# Designing a nanobody against a Streptomyces DUF5133 protein

The starting design is a 119-residue nanobody set against a helical surface of a DUF5133 domain-containing protein from an unclassified Streptomyces. Every structure and outcome below is computed, not measured.

Target sequence, possibly one domain of the protein: MITPPPQTLRALLARYAEACVRMLEADTAARRRVVQDTAYTLCVATGTCDIKDALAEADRLLAEGRSDASVRRPGAGRDQAGQTLVA

Starting nanobody: QVQLQESGGGLVQAGGSLRLSCAASGSIFGILRKGWYRQAPGKLRELVAAIYIAQDTHYADSVKGRFTISRDNAKNTVYLQMNSLKAEDTAVYYCNALGFISDRVEMYWGQGTQVTVSS

Backbone model:
Amino acid sequence: MITPPPQTLRALLARYAEACVRMLEADTAARRRVVQDTAYTLCVATGTCDIKDALAEADRLLAEGRSDASVRRPGAGRDQAGQTLVA
Amino acid sequence: QVQLQESGGGLVQAGGSLRLSCAASGSIFGILRKGWYRQAPGKLRELVAAIYIAQDTHYADSVKGRFTISRDNAKNTVYLQMNSLKAEDTAVYYCNALGFISDRVEMYWGQGTQVTVSS
């Protein structure tokens, strides 16, 4: 799994959060599907198996990229091979 | 249970500033987004500003450049700095948080704080 660009991760996180908001405002099959689809996309993008792990990994990747922008290269905490931090 | 408590609202002259605070109590797991909504009488509630788990922010066009959302995770508190206030900013402002309890995503709301901008 390649590490997605930070802008892509931010967009995916925002889409998931907005899908959740819409589903909570009116719970429909279509809105549940969007929540499921955005959660799946985050899992794929972060190399994780469930949404909670995906959120923790996305947060870690973006925090490292932010810190690294002033000191070293973004990216890659490099636990691509396996599961890592769980929130 | 998660509870959100707003503070900092009040009456202010046009052009003035206010800072809203929202403290969370209770356990909320996996905070995805915290935000501020507002609702003027007879209008629909609208999102004003949001800050996501990754710390990026979003603002309604009507407040861009004037309002700033920030957070202090150690205190479970989110802030809205409101500068250059206009009469049209008059509304009840609601803090909200989106996050997990167990395996369910939930949205939590404060009781609201009134902001009144006199012209």

Numbering is sequential along each chain and follows no antibody scheme. The binder's CDR1 and CDR3 loops cover a largely nonpolar patch that includes target Tyr16, Cys20, Val21 and Leu55, with CDR3 also reaching target Lys52. CDR2 lies near target Leu13, Glu18 and Asp59. Each design mutates the incumbent, the best binder so far, and is compared with it.

## Design 1

What happens when binder Asp103, which forms a salt bridge with target Lys52, becomes Ile?

The mutation is predicted to be deleterious and is dropped. The variant has no reliable pose, but a plausible cause is that isoleucine cannot pair with the lysine's charge.

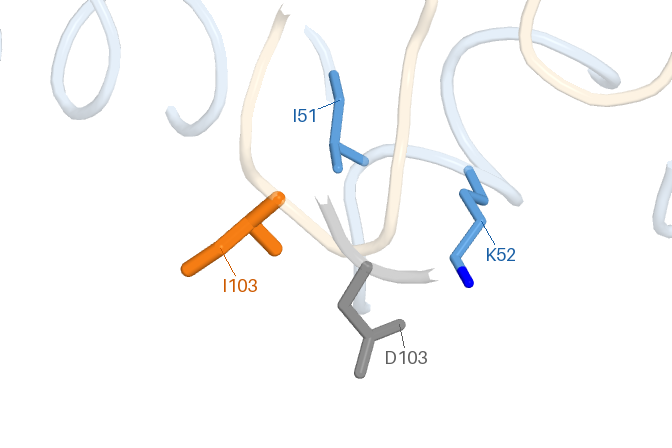
Asp103 to Ile, laid onto the earlier pose near target Ile51 and Lys52, with the old side chain gray, the new one orange and target residues blue. Dashes in these pictures mark polar contacts in a single prediction; a bond that most other predictions lack is treated as absent in the text.

## Design 2

Binder Tyr52 rests on target Ala17 and hydrogen-bonds to Glu18, while binder Phe100 contacts target Ile51, Lys52 and Leu55. How do Tyr52 to Lys and Phe100 to Thr fare together?

The pair scores below the incumbent and is discarded. Its placement is uncertain. Losing two aromatic rings probably costs packing, though neither mutation can be singled out.

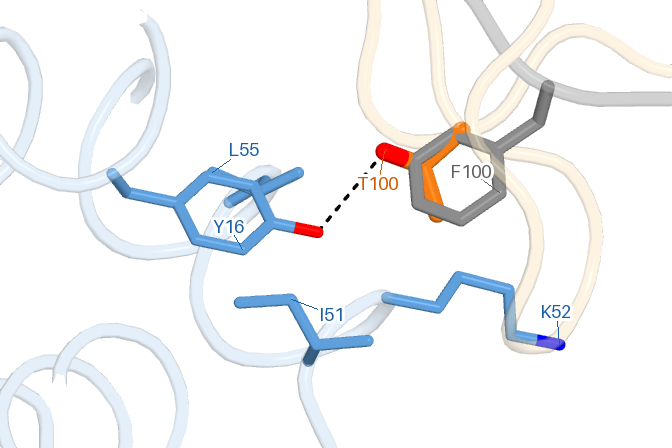
Phe100 to Thr, with target Tyr16, Ile51, Lys52 and Leu55.

## Design 3

What does Asp103 to Glu do at the binder's salt bridge with target Lys52?

It is predicted to be neutral, so Asp stays. No dependable pose shows whether the bridge survives, but the contrast with isoleucine suggests that negative charge matters here.

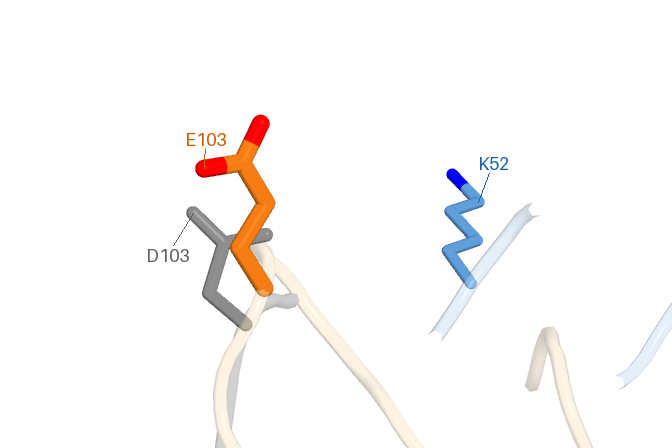
Asp103 to Glu, with target Lys52.

## Design 4

Binder Val105 lies against target Cys20. What follows from Val105 to Leu?

The prediction hardly moves, and Val remains. Leucine keeps the cysteine contact, while binder Phe100 loses touch with target Ile51. Either aliphatic side chain seems adequate.

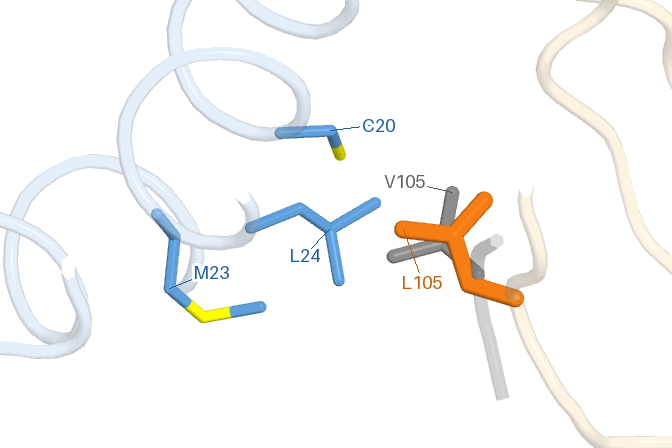
Val105 to Leu, with target Cys20, Met23 and Leu24.

## Design 5

Binder Leu32 sits against target Tyr16 and Leu55. What is the effect of Leu32 to Lys?

The predicted effect is negative, and the mutation is rejected. The pose is unresolved, but a charged group is probably costly on this hydrophobic patch.

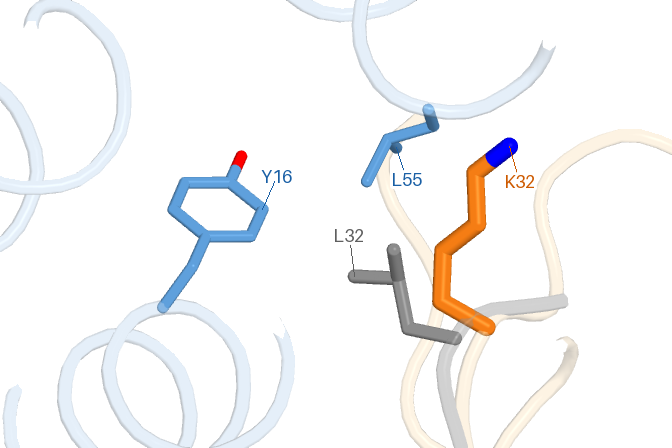
Leu32 to Lys, laid onto the earlier pose beside target Tyr16 and Leu55.

## Design 6

Binder Arg33 only grazes target Glu18 and Val21. How does Arg33 to Gly compare?

It is computed to be unfavorable, so Arg stays. The variant cannot be placed with confidence, and such faint contacts do not explain the result. Glycine may loosen CDR1.

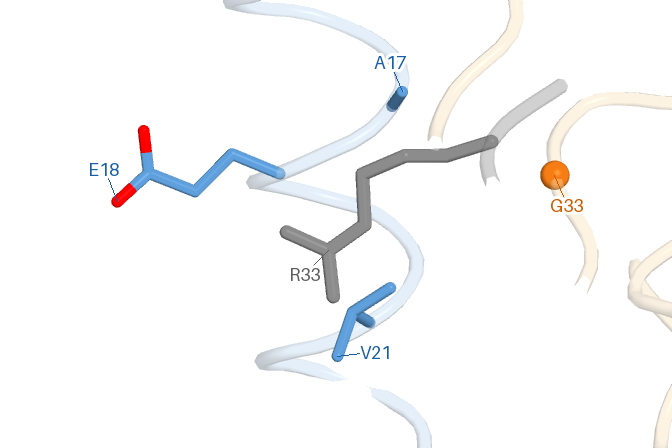
Arg33 to Gly, with target Ala17, Glu18 and Val21.

## Design 7

Binder Ile53 touches target Leu13 and Asp59. What does Ile53 to Arg bring?

It brings a large predicted gain and becomes the incumbent. The arginine lies along target Leu55 and forms a salt bridge with Asp59, while binder Tyr52 adds packing against target Glu18. Arginine probably suits this mixed surface because its stem is nonpolar and its tip complements the acid.

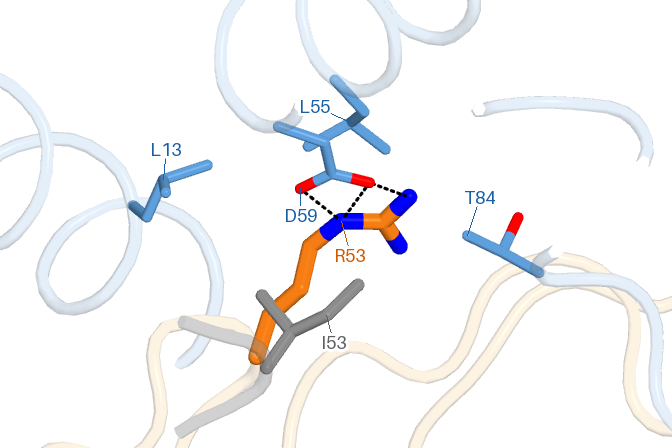
Ile53 to Arg, with target Leu13, Leu55, Asp59 and Thr84.

## Design 8

Binder Tyr52 now covers target Ala14, Ala17 and Glu18, hydrogen-bonding to the last. What comes of Tyr52 to Phe?

This design scores below the incumbent, and Tyr is retained. The ring keeps all its neighbors, but the hydrogen bond disappears with the hydroxyl, a likely cause. Binder Arg33 also leaves target Val21, and binder Asp103 loses its bridge to target Lys52.

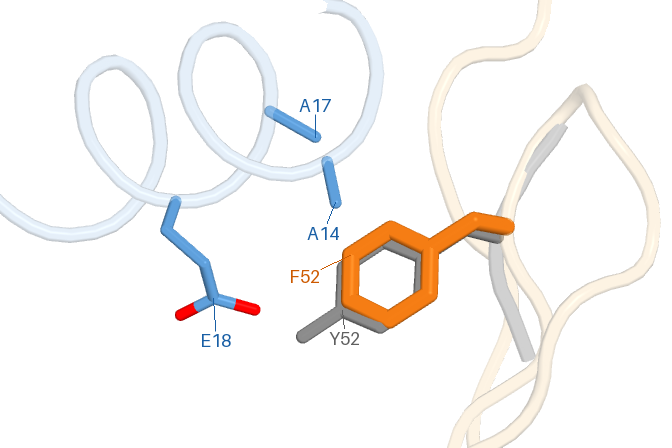
Tyr52 to Phe, with target Ala14, Ala17 and Glu18.

## Design 9

How does Leu32 to Trp fare at the binder's contact with target Tyr16 and Leu55?

The mutation is predicted to be beneficial and is carried forward. Tryptophan keeps both contacts and adds target Ala17, probably covering the hydrophobic patch more fully.

The pose also shifts. Binder Arg33, Tyr52 and Ala54 gain contacts with target Ala17, Leu13 and Asp59, respectively. Arg33 gives up target Val21 and a salt bridge with Glu18, and binder Phe29 leaves target Lys52.

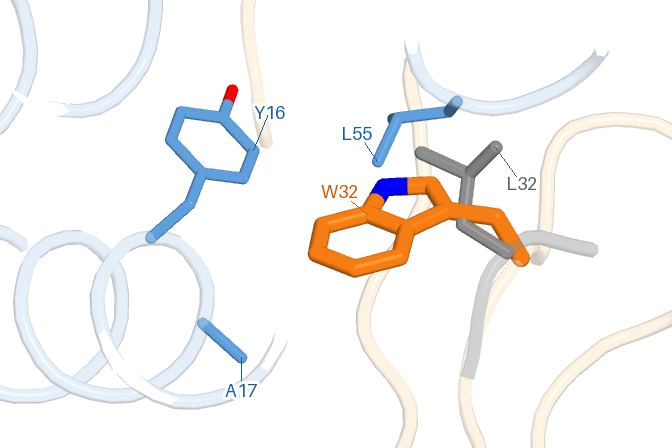
Leu32 to Trp, with the old binder laid onto the new pose beside target Tyr16, Ala17 and Leu55.

## Design 10

Binder Asp56 contacts target Arg10 and Leu62 and forms salt bridges with Arg10 and Arg66. What does Asp56 to Lys do?

The result is a large predicted loss, and Asp stays. Lysine preserves the packing but loses the bridges and brings positive charge close to target Arg10. Charge pairing therefore appears to be what this site needs.

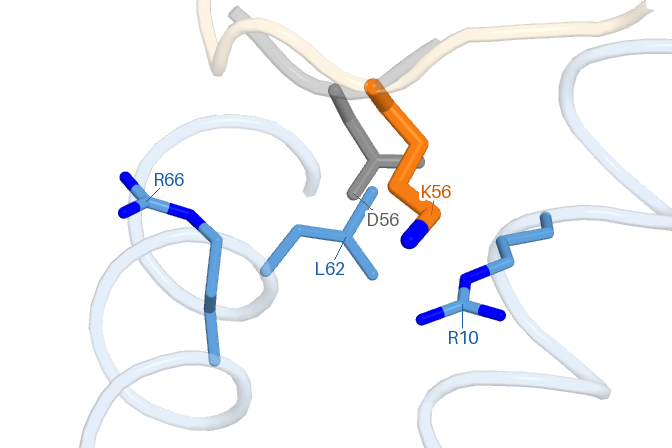
Asp56 to Lys, with target Arg10, Leu62 and Arg66.

## Design 11

Binder Glu106 just brushes target Leu24. What difference does Glu106 to Met make?

The computed effect is negligible, and the incumbent stands. Methionine is equally peripheral, so its hydrophobicity probably goes unused.

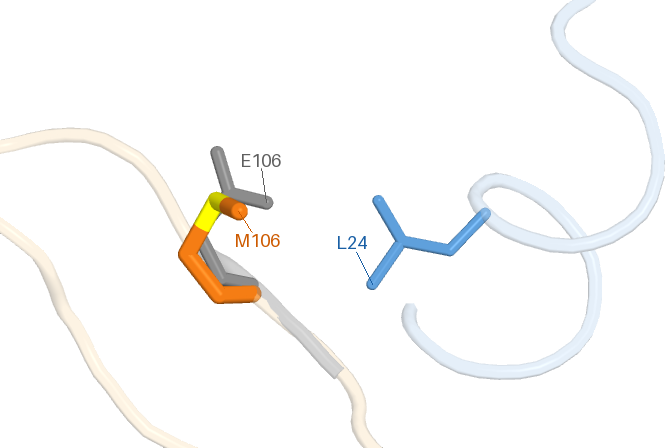
Glu106 to Met, with target Leu24.

## Design 12

Binder Ala54 touches target Asp59 and makes a backbone hydrogen bond to Arg66, while binder Glu106 remains at the edge of target Leu24. How do Ala54 to Gly and Glu106 to Thr fare together?

The pair is computed to be favorable, and both join the incumbent. The glycine backbone hydrogen-bonds to target Asp59 in place of Arg66, and binder framework residue Arg45 gains a salt bridge with target Glu25. Threonine stays peripheral. Glycine may let CDR2 settle more comfortably, but neither mutation is tested alone.

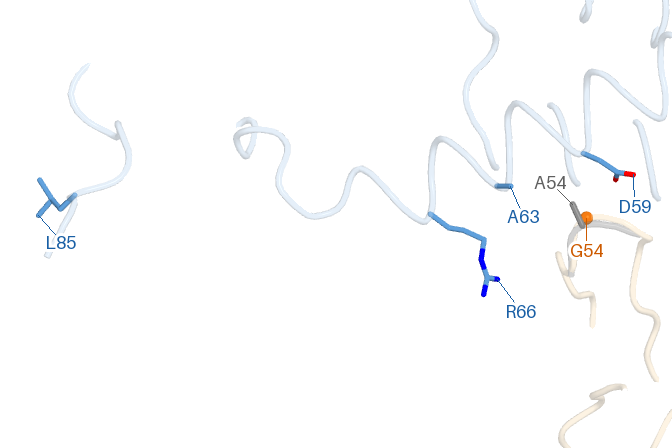
Ala54 to Gly, with target Asp59, Ala63, Arg66 and Leu85.

## Design 13

Binder Asp103 still pairs with target Lys52. What does Asp103 to Glu do in this newer background?

Again it is predicted to be neutral, and Asp is kept. Glutamate holds the salt bridge but comes close to target Asp50, whose like charge may offset any benefit of a longer reach.

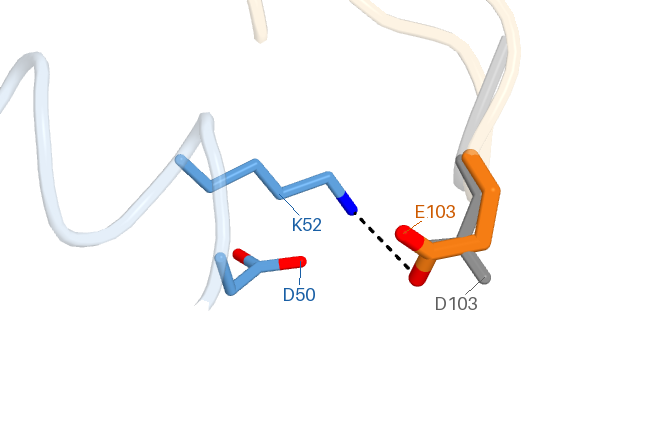
Asp103 to Glu, with target Asp50 and Lys52.

## Design 14

Binder Phe100 contacts target Ile51, Lys52 and Leu55, and binder Asp103 bridges to that lysine. What follows from Phe100 to Gln with Asp103 to Trp?

The predicted effect is negative, and both are dropped. Glutamine keeps target Ile51 and Leu55 and adds a hydrogen bond to Tyr16, while tryptophan only skims Ile51. Target Lys52 loses its packing contact, its salt bridge and its hydrogen bond to the backbone of binder Ser102. That probably outweighs the new bond, though the blame cannot be divided.

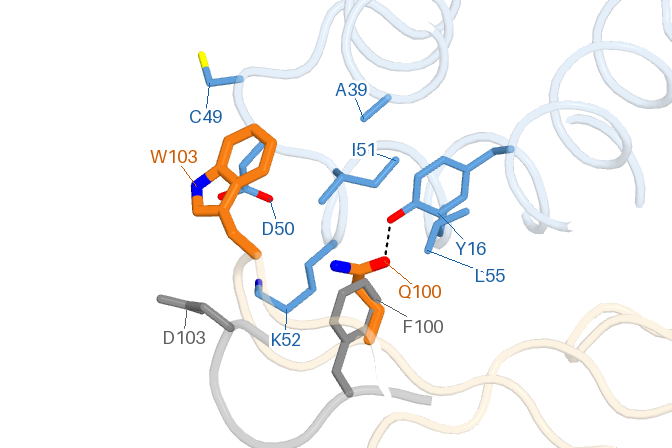
Phe100 to Gln and Asp103 to Trp, with target Tyr16, Ala39, Cys49, Asp50, Ile51, Lys52 and Leu55.

## Design 15

Binder Trp32 covers target Tyr16, Ala17 and Leu55, and binder Met107 covers target Val21 and Leu24. How do Trp32 to Met and Met107 to Tyr compare?

They score far below the incumbent and are rejected. The pose shifts, Met32 finds no lasting contact, and Tyr107 keeps only target Val21. Binder Arg53 regains a bridge to target Asp59 that had lapsed, but binder Arg33, Tyr52 and Gly54 lose their contacts with target Ala17, Leu13 and Asp59, respectively. Removing the tryptophan plausibly unseats the interface, although the tyrosine may contribute.

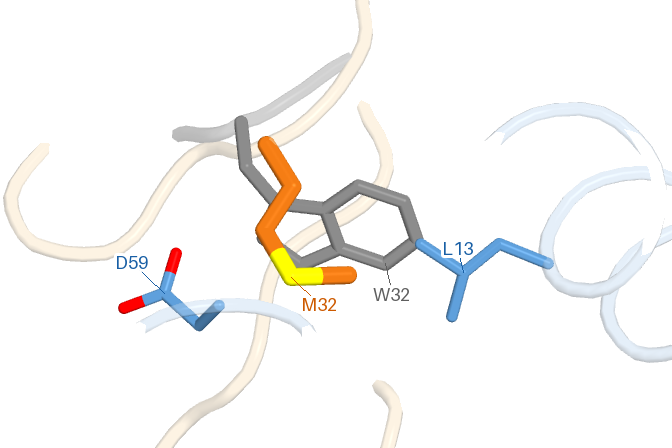
Trp32 to Met, with the old binder laid onto the new pose and target Leu13 and Asp59 drawn.

## Design 16

Binder Gln55 lightly touches target Arg66, and the backbone of binder Ser102 hydrogen-bonds to target Lys52. What do Gln55 to Lys and Ser102 to Asp do together?

The prediction is essentially unchanged, and neither is adopted. Binder Lys55 stays marginal, and Asp102 keeps the hydrogen bond, presumably because a backbone contact depends little on the side chain.

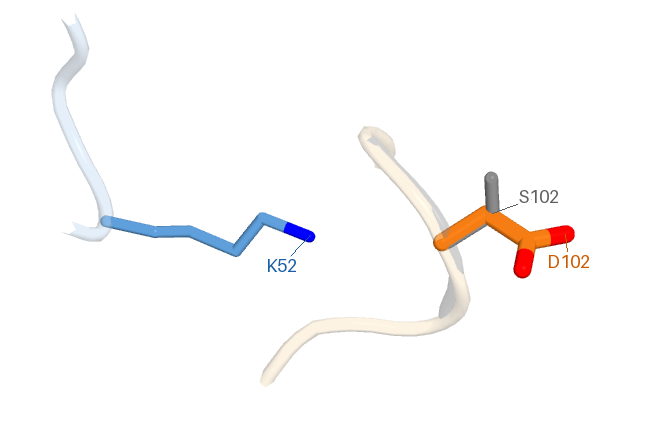
Ser102 to Asp, with target Lys52.

## The final design

The best overall is design 12, which carries Leu32 to Trp, Ile53 to Arg, Ala54 to Gly and Glu106 to Thr. It scores far above the start, and its interface is predicted with confidence.

Final sequence: QVQLQESGGGLVQAGGSLRLSCAASGSIFGIWRKGWYRQAPGKLRELVAAIYRGQDTHYADSVKGRFTISRDNAKNTVYLQMNSLKAEDTAVYYCNALGFISDRVTMYWGQGTQVTVSS

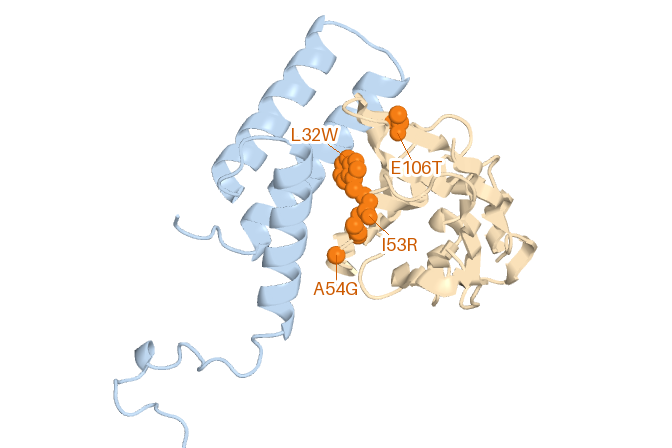
The final complex, with the target pale blue, the binder pale orange and side chains that differ from the start as orange spheres.

## What this target wants

The predictions favor a nonpolar center with matched charges around it. The center uses a large aromatic, binder Trp32, over target Tyr16, Ala17 and Leu55, and binder Phe100 against target Ile51, Lys52 and Leu55. Binder Leu98, Val105 and Met107 extend the cover across target Ala17, Cys20, Val21 and Leu24.

Around it, they favor Asp at binder position 56 for target Arg10 and Arg66, and either acid at 103 for target Lys52. In CDR2, Tyr is preferred to Phe at 52, and Arg is strongly preferred to Ile at 53, although Arg53's bridge to target Asp59 is absent from the final model. Gly54 and Thr106 are supported only as a pair.

The predictions argue against lysine at binder positions 32 and 56, losing the acid at 103, and replacing Arg33 with glycine. Every design that removes an interface aromatic also fares worse, though always alongside another mutation.